Fitting a nanobody to a pterin dehydratase

How does a binder grip a site where greasy side chains sit among charged ones? It has to cover the hydrophobic surface without cutting the charges off from water or a partner. Here a nanobody meets that problem on 4a-hydroxytetrahydrobiopterin dehydratase from Candidatus Amesbacteria.

Target sequence: MVDDWKPEKGKLVRELILEDFDAAVKLVNRIAVIAGELDHHPDIRIYDYKKLRIELYSHKEKRVTEKDWELAQRIEELLQFNGGQVKA

Starting nanobody: QVQLQESGGGLVQPGGSLRLSCAASGSDFRILFMGWYRQVPGKERELVATIFRGGDTLFADSARGRFTISRGNAKNTVYLQMNNLKPEDTAVYYCWSVALGSKTGITWGQGTQVTVSS

Predicted starting complex, target first:
């Protein structure tokens, strides 16, 4: 079963289940580096101990934009490089 | 690597319909997220419609209820059906795609003009 990006209420959403809370925090920190490089930032929530929800949306435009898809692309590259650390 | 070819643009009266097509080649069509942007000269591009590789769709508010998007996997083509067209829909429409996890980023077509005028 492929875990994948889905639309939800007009946003790009990715849900992940990680090894533990520390793994979730480490992944968030790596995403923050990418967000800084792109000057475009996701909404991120760690919840239920080891679950990570990423929402991409351009608040200024009030919609998903090209920058959101660029960020999704970079996040997926990160997930593939760190496949041993990230469980979906 | 992915190449996108749009077609179906043209001149139409308000209230009319057009169907845009975007043929993709050079990659496995089934892994692509695809959609349509539009641009009026001097304005920012607007993401109009997206079809996710899992089949879900996402529309801009301006298009919701009037446009539909579908994919024909046998023809490696995504279709944008535009109904009840308004002068505000006049723009160049660009097909785009992304294969998430690829290093190539977003790929754009060359664009097709849609003009809605009486």
């Amino acid at each position: 079963m492929v875990d994948d990006w889905k639309p939800e209420k007009g946003k790009l959403v990715r849900e992940l289940i990680l090894e533990d809370f520390d793994a979730a925090v480490k992944l968030v920190n790596r995403i923050a580096v990418i967000a800084g490089e792109l000057d475009h930032h996701p909404d991120i929530r760690i919840y239920d101990y080891k679950k990570l929800r990423i929402e991409l949306y351009s608040h200024k435009e009030k919609r998903v934009t090209e920058k959101d898809w660029e960020l999704a692309q970079r996040i997926e590259e990160l997930l593939q490089f760190n496949g041993g650390q990230v469980k979906a | 690597q992915v190449q996108l070819q749009e077609s179906g643009g043209g001149l139409v009266q308000p209230g009319g319909s057009l169907r845009l097509s975007c043929a993709a080649s050079g990659s496995d069509f089934r892994i692509l997220f695809m959609g349509w942007y539009r641009q009026v000269p001097g304005k920012e591009r607007e993401l109009v419609a997206t079809i996710f590789r899992g089949g879900d769709t996402l529309f801009a508010d301006s298009a919701r209820g009037r446009f539909t998007i579908s994919r024909g996997n046998a023809k490696n083509t995504v279709y944008l059906q535009m109904n009840n067209l308004k002068p505000e829909d006049t723009a160049v429409y660009y097909c785009w795609s992304v294969a998430l996890g690829s290093k190539t980023g977003i790929t754009w077509g060359q664009g097709t003009q849609v003009t809605v005028s009486s």

Every structure and binding verdict here comes from computation rather than experiment. Residues are numbered sequentially along each chain, not by an antibody scheme.

The site combines a target helix carrying E66, W69 and Q73 with strand and loop residues such as D4, W5, P7 and V64. The nanobody reaches it with its framework and its three binding loops, CDR1 to CDR3. Each mutant is built from and compared with the current lead, initially the starting design.

1. Problem: What does F33->I + L58->Y + T104->I + G105->D do to the nanobody? Solution: It is far inferior by the score. In the current lead, binder F33 rests on target W69, binder L58 covers target P7, G10 and V64, and the two CDR3 positions graze target Q73. The mutant has no reliable modelled placement, and no single change can be blamed.

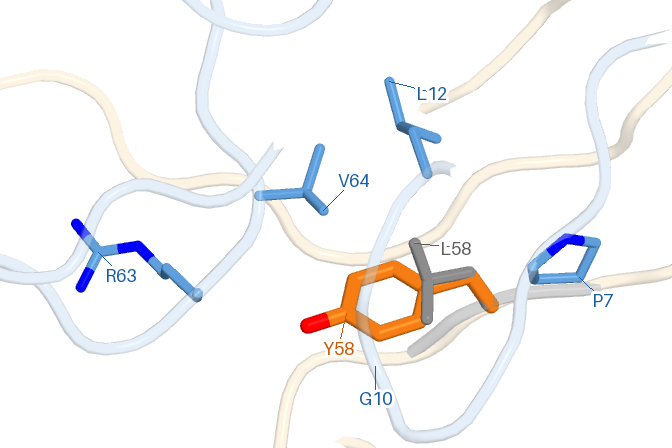
L58->Y overlaid on the earlier pose, with the old side chain gray, the new one orange and target residues including P7, G10 and V64 blue. These views use one predicted model apiece and draw its polar contacts as dashes; some don't hold up in repeat predictions, and the text doesn't count them.

2. Problem: How does L58->M fare in CDR2? Solution: Predicted affinity is essentially unchanged, so the current lead stays. Methionine, a flexible hydrophobic residue, covers the same target P7, G10 and V64 as leucine.

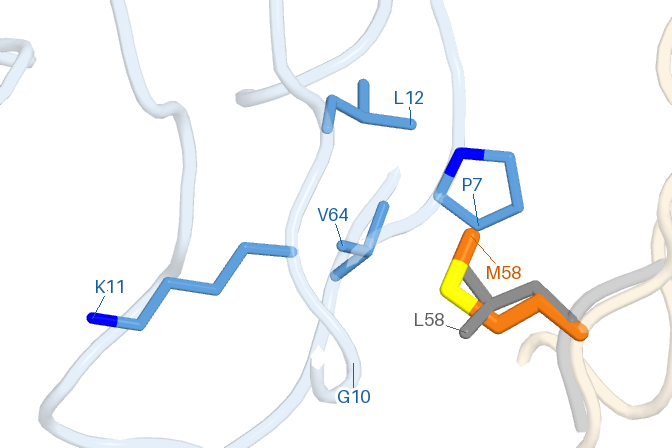
L58->M beside target P7, G10 and V64.

3. Problem: What about F33->K in CDR1? Solution: It is expected to hurt badly, and no dependable pose emerges. Lysine replaces the ring lying against target W69 with a charged chain, probably a poor partner for tryptophan at this spot.

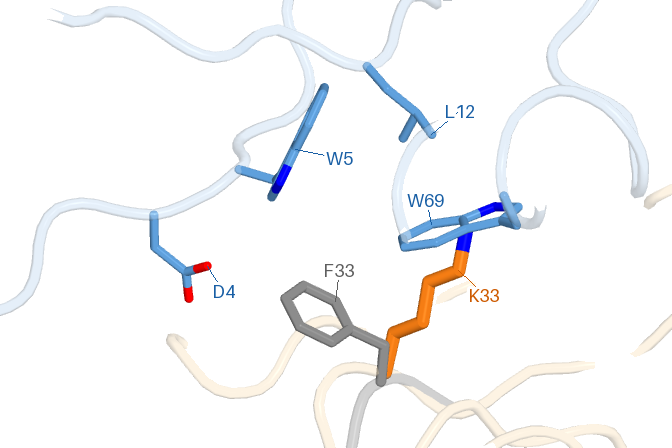
F33->K on the earlier pose, near target D4, W5 and W69.

4. Problem: And F33->H? Solution: The score is about level, and the change is not kept. Histidine preserves the contact with target W69 and adds a hydrogen bond to target D4. Its flat ring plausibly stands in for phenylalanine's.

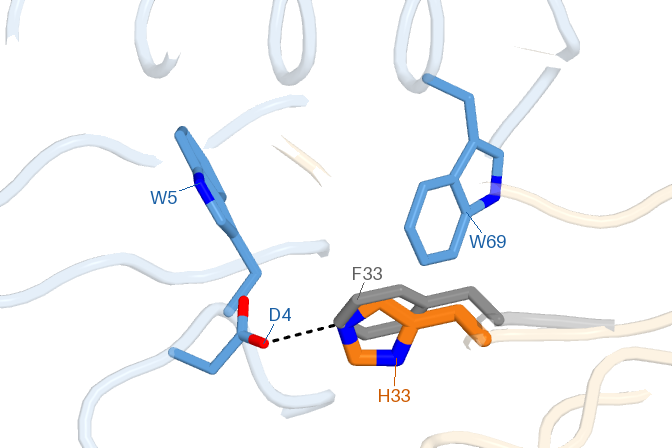
F33->H with target D4, W5 and W69.

5. Problem: What follows from T50->R + L58->H + V98->P + L100->S? Solution: The set is expected to reduce affinity, and the nanobody sits differently. Binder R50 pairs with target E66, P98 meets target E70 and Q73, and S100 makes a backbone hydrogen bond to target E77. However, all three positions give up target W69, while binder H58 holds nothing steadily. The new contacts apparently cannot repay the lost hydrophobic packing.

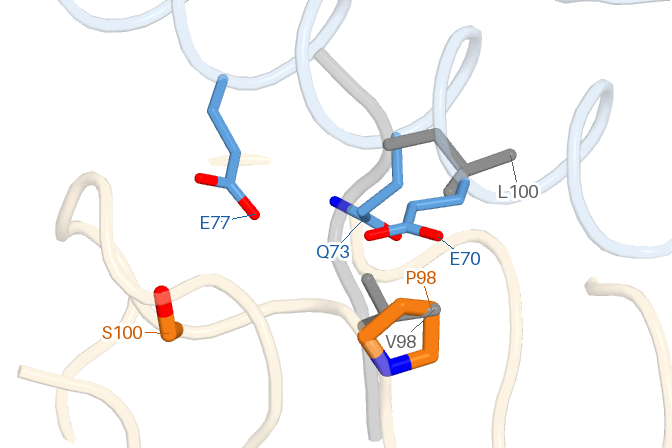
L100->S and V98->P near target E70, Q73 and E77, with the old binder laid onto the new pose.

6. Problem: How does F33->Q + T50->S + F52->W + L58->R compare? Solution: It is far inferior by the score and cannot be placed with confidence. In the current lead, binder F52 nestles among target W5, K6, P7, L12 and W69. Tryptophan may crowd that space, though the three more polar replacements could also be responsible.

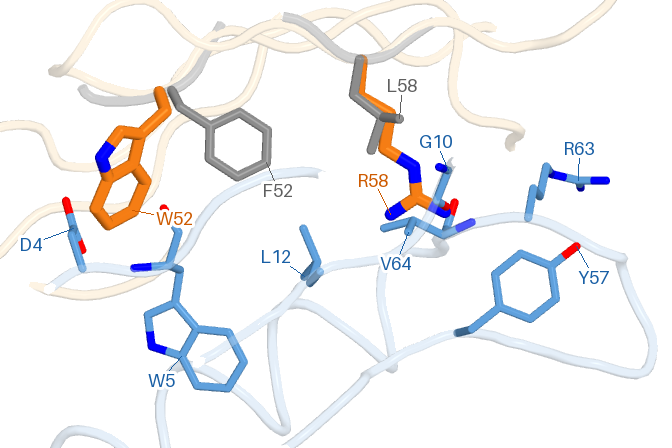
F52->W and L58->R on the earlier pose, near target W5, G10, L12 and V64.

7. Problem: What does V98->A do in CDR3? Solution: It is expected to enhance affinity, and this mutant becomes the current lead. Valine presses against target W69, whereas alanine only brushes it, so added contact is not the explanation. Perhaps the smaller side chain lets its neighbours settle around the tryptophan.

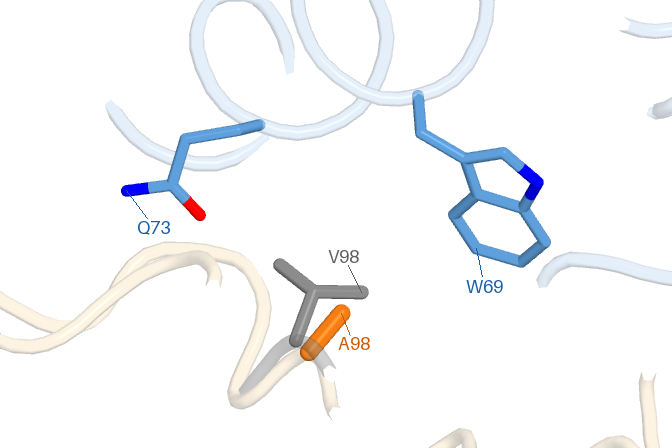
V98->A beside target W69 and Q73.

8. Problem: What comes of F33->T + L100->W + S102->A + G105->R? Solution: A large loss of affinity is expected, with no trustworthy pose. The mutant removes the binder ring touching target W5 and W69 and enlarges binder L100, which lies along the target helix from W69 to E76. Either could disrupt the fit, as could the two changes near target Q73.

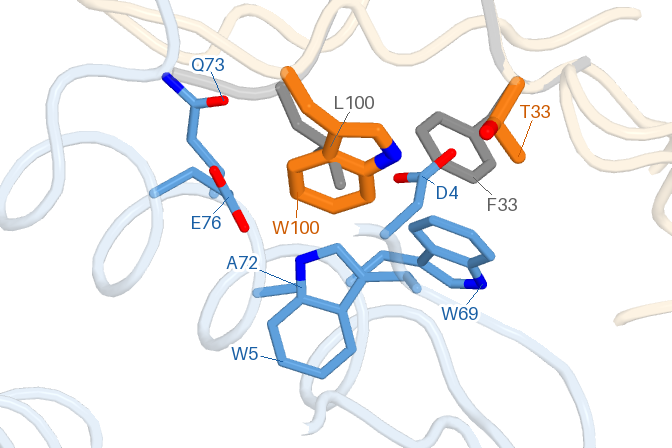
L100->W and F33->T on the earlier pose, near target W5, W69 and E76.

9. Problem: How does I106->V fare in CDR3? Solution: It is expected to hurt, so the current lead stands. Isoleucine reaches target W69, while valine, one carbon smaller, finds no lasting contact. In this pose, that reach seems to matter.

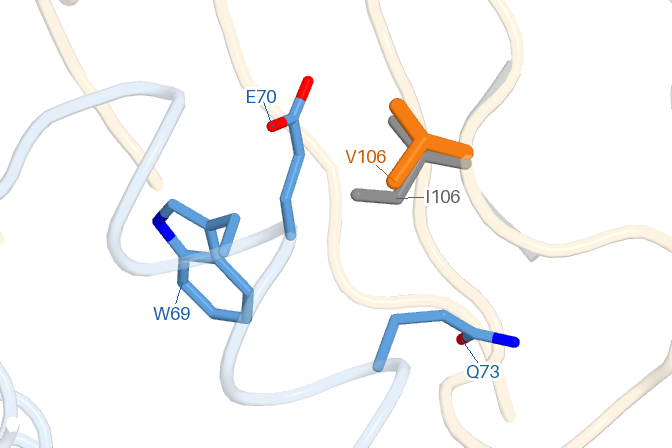
I106->V near target W69, E70 and Q73.

10. Problem: What happens with F33->R? Solution: The mutant is far inferior by the score. Arginine still touches target W69 and forms a salt bridge with target D4, but leaves target W5. The pose shifts, giving binder L32 and Y37 new contacts while binder L100 loses both target tryptophans. An ion pair seems a poor trade for that packing.

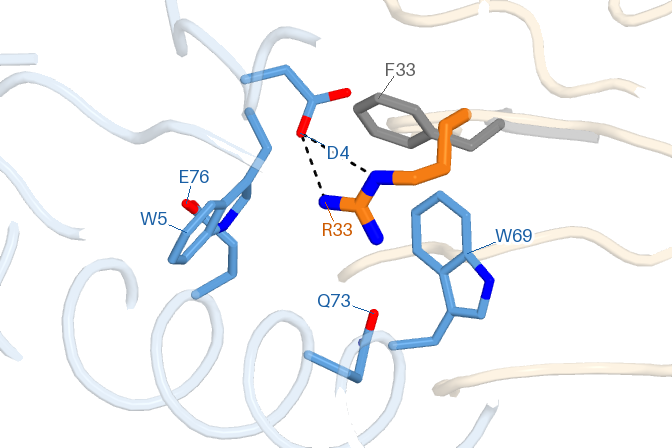
F33->R with target D4, W5 and W69.

11. Problem: What about L58->A + L100->R + G105->Y + I106->F? Solution: It is expected to reduce affinity sharply, and its placement is unresolved. The mutant shrinks the leucine on target G10 and V64 and puts three larger residues beside target W69 and Q73. Lost packing, crowding and buried charge are all possible causes.

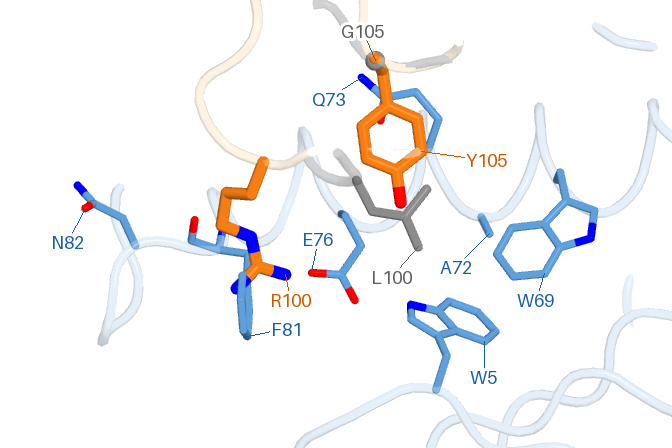
L100->R and G105->Y on the earlier pose, near target W69, Q73 and E76.

12. Problem: What does W96->E do in CDR3? Solution: This change is expected to hurt greatly, leaving no convincing pose. Binder W96 lies against target W69. Glutamate removes that broad aromatic surface and brings negative charge toward an acidic helix, both probably costly.

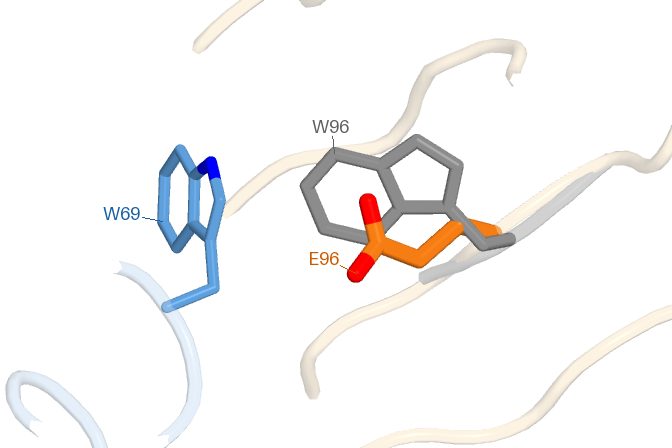
W96->E on the earlier pose, beside target W69.

13. Problem: How does F33->Y + F52->Y + D56->A + L100->I compare? Solution: By the score it is far inferior, and its pose is uncertain. In the current lead, binder F33, F52 and L100 all touch target W5 and W69, and binder D56 touches target P7. Tyrosine hydroxyls may be awkward to bury here, but no change is tested alone.

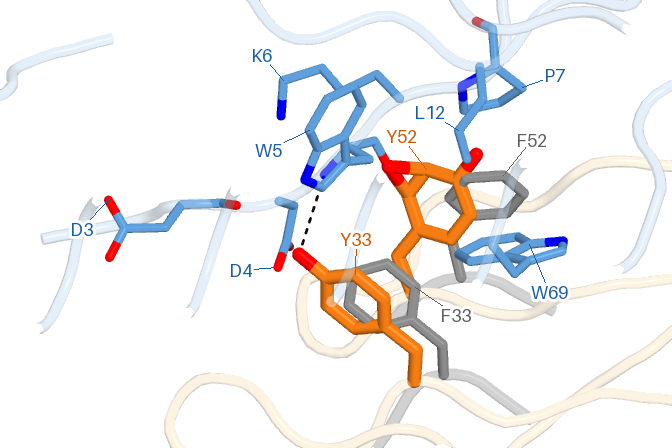
F52->Y and F33->Y near target W5, P7 and W69.

14. Problem: What follows from D28->N + I106->V? Solution: The pair is expected to help, and the mutant becomes the current lead. The pose shifts, and binder position 106 trades target W69 for E66. Binder L32 gains target Q73 and E76, and binder F33 gains target A72. Meanwhile, binder R45 loses its salt bridge to target E66, and binder L58 leaves target G10 and V64. Since I106->V alone is inferior, D28->N in CDR1 appears to matter in this pairing. The contacts do not explain how, as neither residue at 28 steadily touches the target.

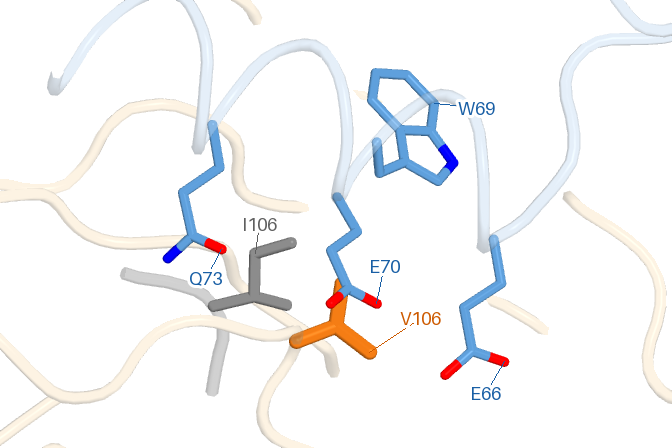
I106->V with target E66, W69, E70 and Q73.

15. Problem: What does L32->D + F33->L do? Solution: Affinity is expected to fall steeply, with no settled pose. Binder L32 lies against target Q73 and E76, where aspartate could be repelled by the glutamate. The second change also removes the ring covering target W5, W69 and A72.

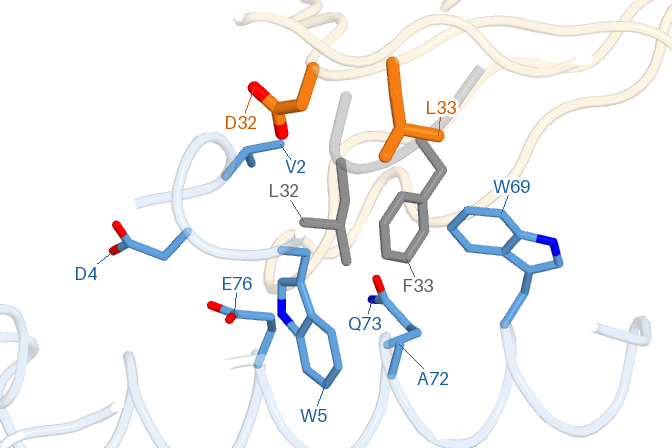
F33->L and L32->D near target W5, W69 and E76.

16. Problem: What comes of R30->I + L58->M + S102->Y + T104->E? Solution: The mutant is superior by the score and becomes the current lead. Binder M58 keeps target P7 and W69 and recovers G10 and V64. Binder Y102 makes backbone hydrogen bonds to target Q73 and E77, where serine only skimmed E77. Binder positions 30 and 104 give up a faint contact with target Q80 and packing on target R74, respectively. Elsewhere, binder L32 and Y37 gain packing, while binder G105 loses a backbone hydrogen bond. Credit belongs to the set, especially as L58->M alone was neutral earlier.

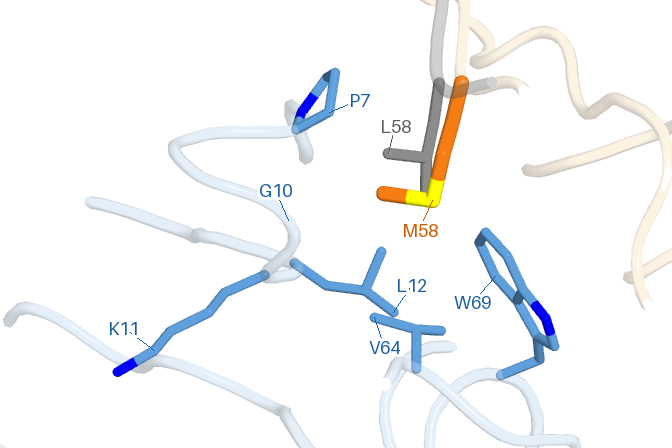
L58->M against target P7, G10, V64 and W69.

17. Problem: How does K103->R fare in CDR3? Solution: Predicted affinity hardly moves, so the current lead stays. Lysine only grazes target Q73 and R74. Arginine adds a salt bridge to target E37 and a backbone hydrogen bond to target Q73, but lies against the positive target R74, which may cancel the benefit.

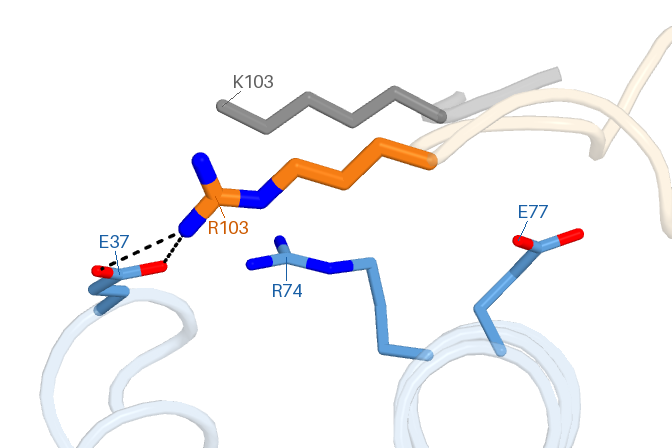
K103->R with target E37, R74 and E77.

The best design is mutant 16, far superior to the start by the score and with a confidently predicted interface. It carries D28->N + R30->I + L58->M + V98->A + S102->Y + T104->E + I106->V.

Final sequence: QVQLQESGGGLVQPGGSLRLSCAASGSNFIILFMGWYRQVPGKERELVATIFRGGDTMFADSARGRFTISRGNAKNTVYLQMNNLKPEDTAVYYCWSAALGYKEGVTWGQGTQVTVSS

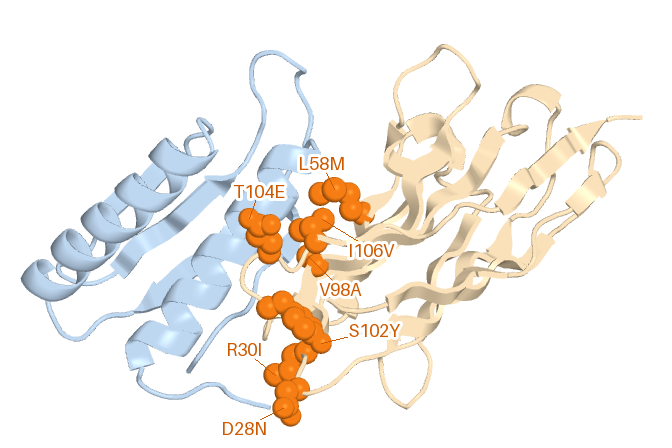
The final complex, with the target pale blue, the binder pale orange and side chains that differ from the start as orange spheres.

What does this target want? The predictions favor a largely aromatic collar around target W69, built from binder F33, Y37, T50, F52, M58 and W96. Binder position 33 seems to need a flat ring, phenylalanine or histidine, while 58 accepts leucine or methionine over target P7, G10 and V64. Small alanine is preferred to valine at binder 98, and the better hydrophobic residue at 106 depends on the accompanying changes.

Around that core, binder L32 and L100 lie against the target helix, and the CDR3 backbone hydrogen-bonds to target Q73 and E77. Binder R45 pairs with target E66, and binder R53 with target D4 and E76. The predictions disfavor lysine or arginine at binder 33, glutamate at 96, and replacing several core residues at once. Above all, they favor keeping the target's two tryptophans covered over trading that packing for a new salt bridge.